# Computational notebook: changes to a minibinder for a deaminase's zinc-binding region

## The starting design and how it sits

The target is the zinc-binding region of a cytidine/deoxycytidylate deaminase, from an enzyme family that uses zinc to remove an amino group from cytosine-type bases. The binder is a small helical protein.

Target sequence: MKKTKNNFIEISIKVAEGNVLKNLGGPFGAVVVKNGKVIAAAGNSVTKKNDPTAHAEIEAIRKAAKKLKTFDLSSCEIYSSCKPCPMCLSAIYWANIKKIYYAANSKAAARAGFRDDFIYKEFAKPAEKRKIKEAQQNAPSKNNPFKLWKKSQQKVKY

Starting binder sequence: HHDDDENLSPEENVRLLTESLDLEIQLGRLIQRIRRAGLDSPEGQALIARANELIARYDDANFALLYGYEGARAESEENMAEARALLAAVQ

The predicted pose of the binder on its target:
Amino acid sequence: MKKTKNNFIEISIKVAEGNVLKNLGGPFGAVVVKNGKVIAAAGNSVTKKNDPTAHAEIEAIRKAAKKLKTFDLSSCEIYSSCKPCPMCLSAIYWANIKKIYYAANSKAAARAGFRDDFIYKEFAKPAEKRKIKEAQQNAPSKNNPFKLWKKSQQKVKY
Amino acid sequence: HHDDDENLSPEENVRLLTESLDLEIQLGRLIQRIRRAGLDSPEGQALIARANELIARYDDANFALLYGYEGARAESEENMAEARALLAAVQ
């Protein structure tokens, strides 16, 4: 059966191709869709922007949120040219996006030099065994932003 | 009347965006062909500059269609016509 929205994955792939041709970053594209319409599309701009977080999905989420004037994208779907990496998957959860579609799998990205499996392996380790060391430090500060947040009458919960 | 609806139907939204992206890709390929050929001539550099100008307008105009503001469709169609004219001129 033919669907009127069956092109969204193809659009994400075209964005990825254009991204390479424009020399903006890696071969990735993402599209955010609301009510059958593309409301945002973005490619990877890591190398162009010198921003290690400027993955296609991150850029598309930011564009969609700005254009819809909301941080809640629960009315939206995301279509990615490749399976989202752990950072982008987390961003999709924070955006409240309810559905992810993707074309290429993580093995295809890995063969092109974009591996993310080491991140999942690091997350599975206890914190003290990870390569990036973290330490909690005591700060006997009288400033407590969490108390201010709890008392705030105008806060917008998210 | 109701003909002043600035929002595109979902089908028109997808079609116009797809056409715009295809033209953007062709402009990018043109730039790569000129650079691969080693054309440092004023003519080659002018073509690259014009293609880059159109690509930059595509980013704004393509996403204007997504919000349906007044004139967005006409702006996108004008940008596509300019891209087609450039590509035809260098064929």
């Amino acid at each position: 059966m033919k669907k009127t929205k069956n092109n969204f994955i193809e659009i994400s792939i075209k964005v990825a191709e254009g991204n390479v041709l424009k020399n903006l970053g890696g071969p990735f594209g993402a599209v955010v869709v609301k009510n059958g319409k593309v409301i945002a599309a973005a490619g990877n701009s890591v190398t162009k922007k010198n921003d290690p977080t400027a993955h296609a999905e991150i850029e598309a989420i930011r564009k969609a949120a700005k254009k819809l004037k909301t941080f809640d994208l629960s009315s939206c779907e995301i279509y990615s040219s490749c399976k989202p990496c752990p950072m982008c998957l987390s961003a999709i959860y924070w955006a409240n996006i309810k559905k992810i579609y993707y074309a290429a799998n993580s093995k295809a990205a890995a063969r092109a030099g974009f591996r993310d499996d080491f991140i999942y392996k690091e997350f599975a380790k206890p914190a003290e065994k990870r390569k990036i060391k973290e330490a909690q430090q005591n700060a006997p500060s009288k400033n407590n932003p969490f108390k201010l947040w709890k008392k705030s009458q105008q806060k917008v919960k998210y | 009347h109701h003909d002043d609806d600035e929002n595109l139907s979902p089908e028109e939204n997808v079609r116009l965006l797809t056409e715009s992206l295809d033209l953007e890709i062709q402009l990018g390929r043109l730039i790569q062909r000129i650079r691969r050929a080693g054309l440092d001539s004023p003519e080659g550099q002018a073509l690259i500059a014009r293609a880059n100008e159109l690509i930059a307008r595509y980013d704004d105009a393509n996403f204007a269609l997504l919000y349906g503001y007044e004139g967005a469709r006409a702006e996108s169609e004008e940008n596509m016509a300019e891209a087609r004219a450039l590509l035809a001129a260098v064929q």

Every structure here is a computed model, and whether a change helps or hurts binding is likewise a computer prediction that no experiment has checked.

Helix 1 of the binder supplies most of the modelled interface. Its Pro10, Asn13, Val14 and Leu17 meet the target around Phe8, Ile11, Gly36, Lys37 and Val38. Further along, binder Leu21 and Ile25 cover the nonpolar parts of target Lys14, Val15, Glu17 and Leu21, while binder Arg29 and Gln32 also reach target Leu21. Helix 2 adds Leu66 against target Val38, Ile39 and Ala40, and Tyr67 against target Lys67.

Charge matters too. Binder Asp22 forms a salt bridge with target Lys14, and binder Glu24 and Asp59 both form one with target Lys22. In the loop before helix 1, the backbone of binder Leu8 hydrogen-bonds to target Lys37.

Each candidate below is built on the parent, meaning the best design so far, and is compared with it.

## Candidate 1: D5E + N62R

Carrying D5E + N62R, the binder is predicted to form a stronger interaction with the target than the parent does. Both changes are carried forward.

Asp5, in the loop before helix 1, has no steady target contact in the parent; Glu5 keeps the negative charge and only grazes target Lys67. Asn62, on helix 2, also starts without a contact, and Arg62 comes near target Lys22, which has the same charge. That is no obvious attraction. Elsewhere, Asn13 now rests against target Val38 and Val14 against target Ile11, which may help, but the separate contributions of the two changes remain unknown.

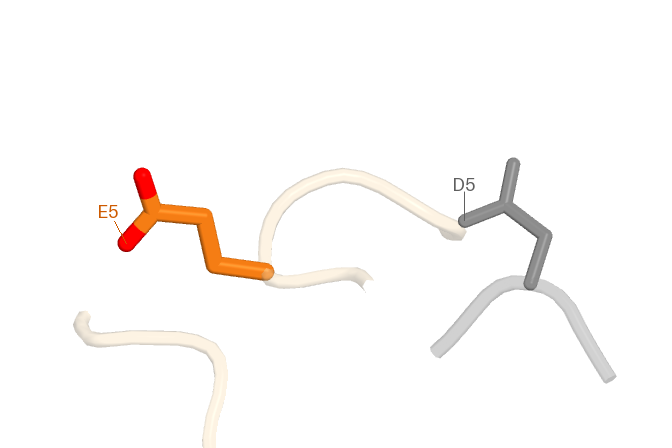
D5E with the old side chain in gray and the new one in orange; target residues would be blue, but none is close enough to be drawn. Only one of the repeated predictions is pictured each time, with dashes for its possible hydrogen bonds; the discussion ignores those that don't recur across predictions.

## Candidate 2: E24M + Y67M

E24M + Y67M binding outlook: likely strongly negative. The parent stays as it is.

In the parent, Glu24 on helix 1 lies against target Lys22 and forms a salt bridge with it, while Tyr67 on helix 2 covers target Lys67. With methionine at both positions, the model gives no dependable placement, so no new contacts can be described. Methionine has no charge with which to answer Lys22, a plausible part of the loss, though the changes are not separated here.

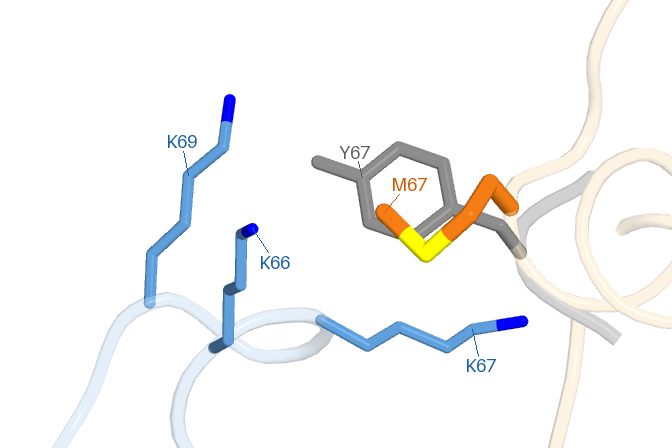
Y67M, with the variant laid onto the earlier design's pose, near target Lys66, Lys67 and Lys69.

## Candidate 3: G28W + R29W

With G28W + R29W, the binder likely ranks far below the parent. Neither change is kept.

Both positions are on helix 1. Gly28 only skims target Leu21 in the parent, and Trp28 gains contact with target Leu21 and Lys22. Arg29 rests against target Leu21, but Trp29 finds no steady partner. Gln32 also loses target Leu21, and Ile55 loses target Lys22. The bulk of two tryptophans probably disturbs neighbouring contacts more than Trp28 repays.

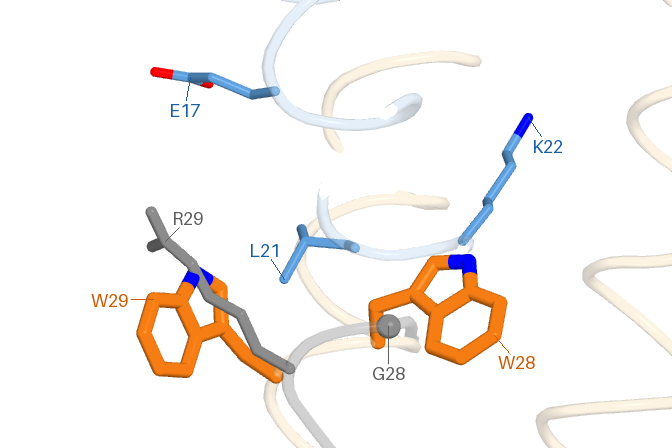
G28W and R29W near target Glu17, Leu21 and Lys22.

## Candidate 4: I25D + L66Y

Carrying I25D + L66Y, the binder is predicted to form a much weaker interaction with the target than the parent does. The parent is retained.

Ile25, on helix 1, sits among target Lys14, Glu17 and Leu21. Leu66, on helix 2, covers target Val38 and Ala40, and its backbone hydrogen-bonds to target Lys67. The altered binder has no reliable modelled pose. Aspartate likely suits the first site poorly, since it swaps a greasy side chain for a negative charge in a place that includes Glu17. What L66Y adds to the loss cannot be told.

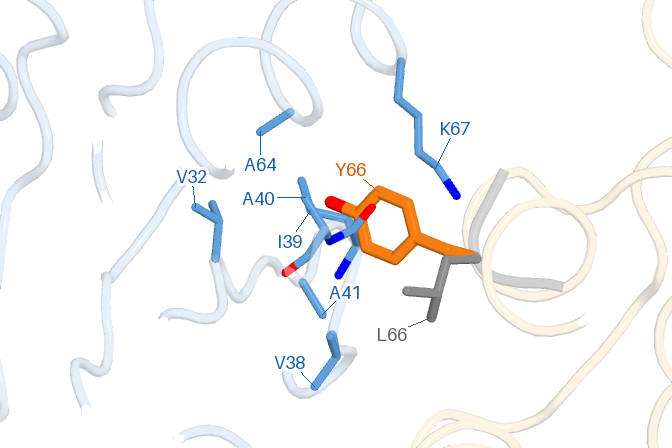
L66Y, with the variant laid onto the earlier design's pose, near target residues including Val38, Ile39, Ala40 and Lys67.

## Candidate 5: L8F + Y67S

L8F + Y67S binding outlook: likely negative. The parent does not change.

Leu8 is in the loop before helix 1, and its backbone hydrogen bond to target Lys37 survives in Phe8. On helix 2, Tyr67 lies against target Lys67, whereas Ser67 makes only slight contact there. Asn13 also loses its contact with target Val38. Serine is much smaller than tyrosine, so lost coverage of Lys67 is a reasonable inference, but L8F may share in the decline.

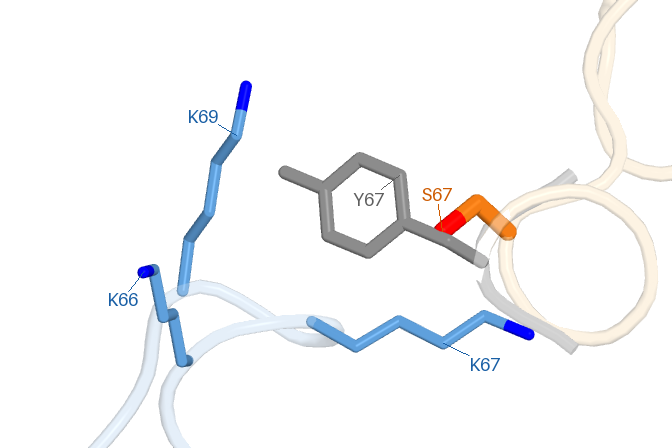
Y67S near target Lys66, Lys67 and Lys69.

## Candidate 6: R29K + L66A

With R29K + L66A, the binder likely ranks below the parent. Both changes are set aside.

Arg29, on helix 1, rests against target Leu21, and Lys29 retains only a trace of that contact. Leu66, on helix 2, covers target Val38 and Ala40 and offers a backbone hydrogen bond to target Lys67; Ala66 touches Ile39 instead, and that hydrogen bond is no longer seen. Asn13 and Val14 also lose their contacts with target Val38 and Ile11. Alanine's smaller nonpolar surface probably contributes, but the two changes cannot be weighed separately.

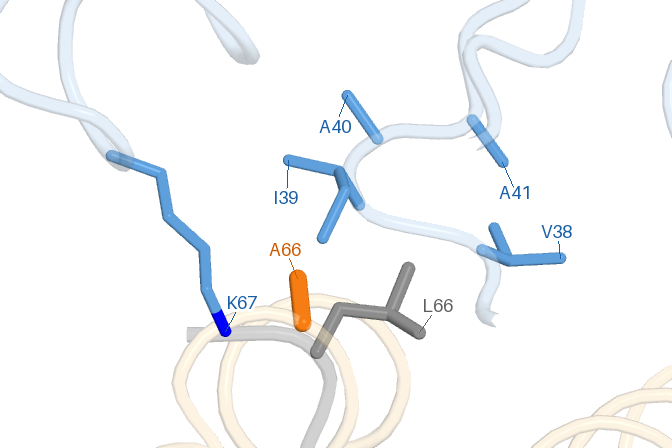
L66A near target Val38, Ile39, Ala40, Ala41 and Lys67.

## Candidate 7: V14D + I25Q

Carrying V14D + I25Q, the binder is predicted to form a much weaker interaction with the target than the parent does. The parent carries on unchanged.

Both positions are on the target-facing side of helix 1. Val14 nestles against target Asn7, Phe8 and Ile11, and Ile25 against target Lys14, Glu17 and Leu21. The model finds no trustworthy arrangement for the new side chains. Each change puts a polar group where a nonpolar one had been, which likely suits these partly greasy surroundings badly. Which matters more is unresolved.

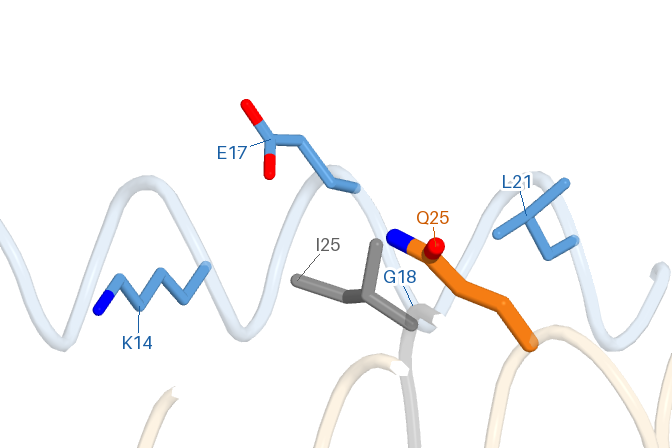
I25Q near target Lys14, Glu17, Gly18 and Leu21.

## Candidate 8: D59Q

D59Q binding outlook: likely strongly negative. The parent keeps Asp59.

Asp59, on helix 2, forms a salt bridge with target Lys22. With Gln59, the modelled complex has no well-defined pose. Glutamine is polar but uncharged, so it cannot replace the salt bridge. This is a single change, so the predicted loss belongs to it alone.

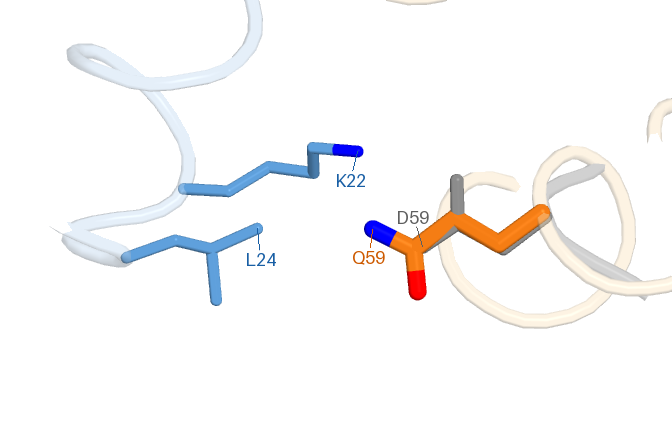
D59Q, with the variant laid onto the earlier design's pose, near target Lys22 and Leu24.

## Candidate 9: T18W + L66W

With T18W + L66W, the binder likely ranks far below the parent. Neither tryptophan is carried forward.

Thr18, on helix 1, lies against target Lys14. Leu66, on helix 2, meets target Val38 and Ala40, with its backbone hydrogen-bonded to target Lys67. Once both become tryptophan, no placement can be trusted. Tryptophan is far larger than either original residue, so crowding is a fair guess, but the fault cannot be assigned to one position.

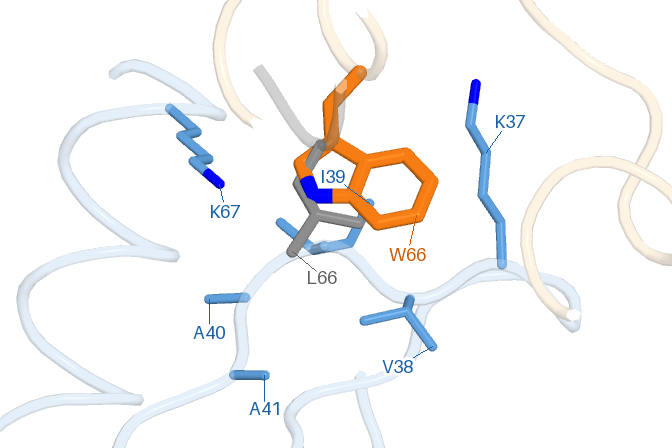
L66W near target Lys37, Val38, Ile39, Ala40, Ala41 and Lys67.

## Candidate 10: P10T

Carrying P10T, the binder is predicted to form a much weaker interaction with the target than the parent does. Pro10 stays.

Pro10, on helix 1, rests against target Lys37, while Thr10 shifts to target Gly36. The backbone of Tyr67 gains a hydrogen bond to target Lys67, yet Val14 loses target Ile11. Threonine is more polar than proline, but these modest exchanges do not explain so large a predicted drop.

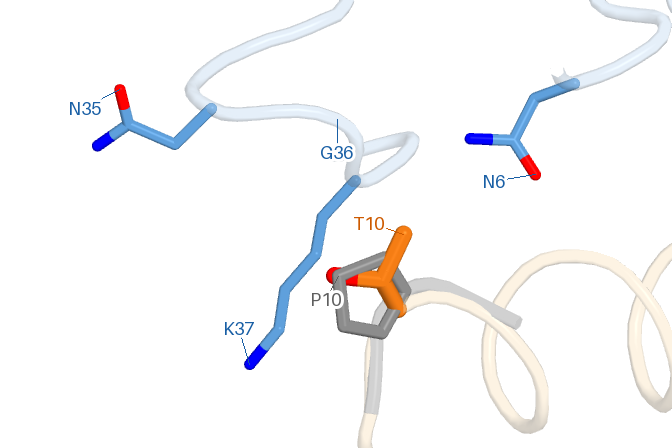
P10T near target Asn6, Asn35, Gly36 and Lys37.

## Candidate 11: E24L

E24L binding outlook: likely negative. Glu24 remains in the parent.

On helix 1, Leu24 still touches target Lys22 and adds Gly18, but the salt bridge to Lys22 is gone. Asp22 also loses its packing against target Lys14, and Arg29 and Gln32 lose target Leu21. The likely lesson is that greasy contact does not make up for the missing negative charge. Here the change stands alone, so the decline is its own.

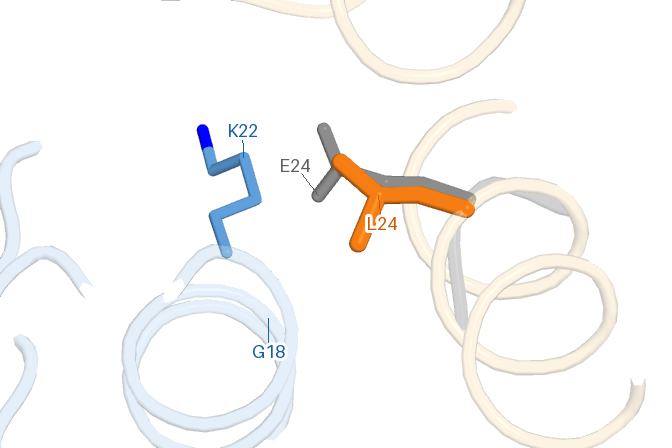
E24L near target Gly18 and Lys22.

## Candidate 12: V14A

With V14A, the binder likely ranks far below the parent. Val14 is retained.

Val14, on helix 1, fills space beside target Asn7, Phe8 and Ile11. Ala14 leaves only a faint contact with Ile11, and Arg29 loses target Leu21. Alanine is nonpolar too, so the shortfall is probably one of size. This single change shows that position 14 is sensitive in its own right.

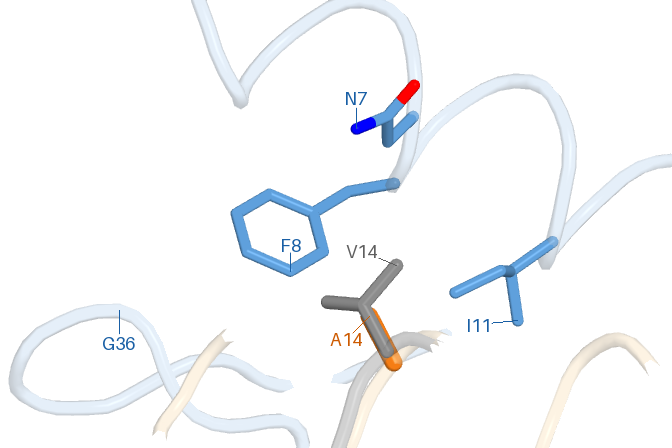
V14A near target Asn7, Phe8, Ile11 and Gly36.

## Candidate 13: E5M + L8E

Carrying E5M + L8E, the binder is predicted to form a much weaker interaction with the target than the parent does. The parent keeps both original loop residues.

Glu5 grazes target Lys67, and Met5 grazes target Lys37 instead. At position 8 the backbone hydrogen bond to target Lys37 persists with glutamate. Arg29 loses its contact with target Leu21. These small differences do not account for the size of the predicted loss, and the two changes are not separated.

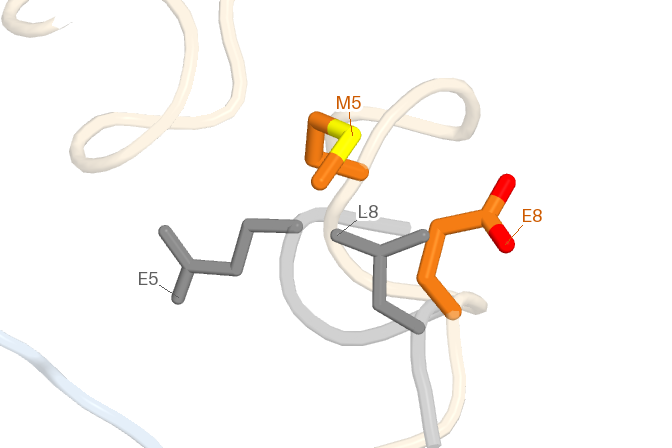
L8E and E5M, with no target residue close enough to be drawn.

## Candidate 14: N79L + M80F

N79L + M80F binding outlook: likely positive. Both changes join the parent.

These positions are on helix 3, and neither has a steady target contact before or after. Val14 even loses its contact with target Ile11. The interface therefore does not explain the gain. Leucine and phenylalanine might help the binder hold its own shape, but that is only a possibility.

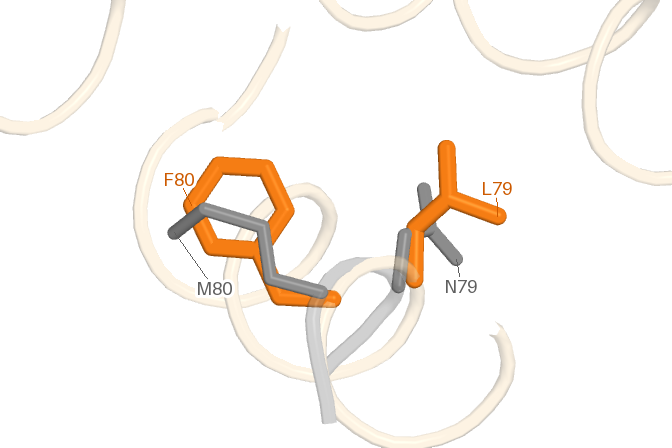
N79L and M80F, with no target residue close enough to be drawn.

## Candidate 15: F63H

With F63H, the binder likely ranks above the parent. His63 is carried forward.

Position 63 is on helix 2, but neither Phe63 nor His63 has a steady contact with the target. Histidine is more polar than phenylalanine, yet the contacts offer no reason for the improvement. As a single change, it does earn the predicted gain itself.

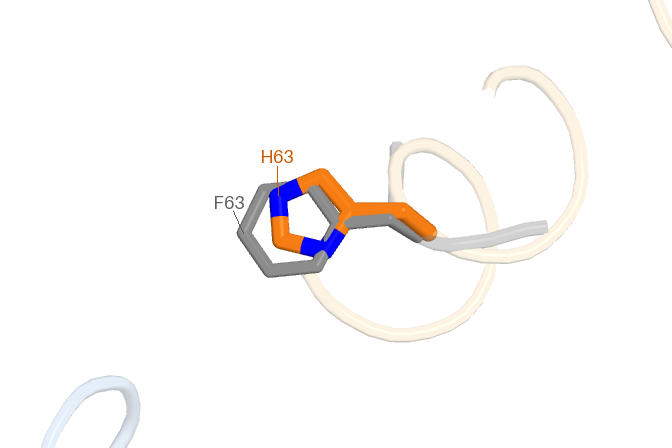
F63H, with no target residue close enough to be drawn.

## The final design

The best design overall is the one from candidate 15, which combines D5E, N62R, N79L, M80F and F63H. It is predicted to bind far better than the starting design.

Final binder sequence: HHDDEENLSPEENVRLLTESLDLEIQLGRLIQRIRRAGLDSPEGQALIARANELIARYDDARHALLYGYEGARAESEELFAEARALLAAVQ

Its modelled interface is well defined and keeps the salt bridges from Asp22 to target Lys14 and from Glu24 and Asp59 to target Lys22. Arg29 now forms a salt bridge with target Glu17.

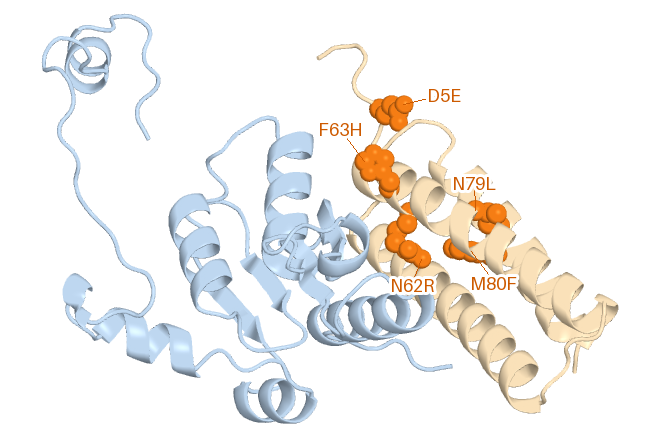
The whole final complex, with the target in pale blue, the binder in pale orange, and side chains that differ from the start as orange spheres.

## What this target wants from a binder

The predictions favor negative charge facing target Lys22. Asp59 and Glu24 supply it, and neutral replacements fare worse at both, each shown by a change made alone. Asp22 plays a similar part at target Lys14 but is never tested.

They also favor a nonpolar side chain of adequate size at position 14, beside target Phe8 and Ile11: alanine alone is costly, and aspartate falls in a pair. Pro10 is best kept, though why threonine does so poorly is unclear.

Ile25 and Leu66 appear to want to stay nonpolar and mid-sized. Aspartate and glutamine at 25, and tyrosine, alanine and tryptophan at 66, all appear in losing candidates, but always beside another change. The same doubt covers Tyr67, where methionine and serine fall short, and Arg29, where tryptophan and lysine do.

What the predictions advise against is trading charge for grease opposite Lys22, placing polar groups in the nonpolar patches, and adding tryptophan to helix 1 without clear room. Positions away from the target deserve attention too, since changes there bring predicted gains that the contacts cannot explain.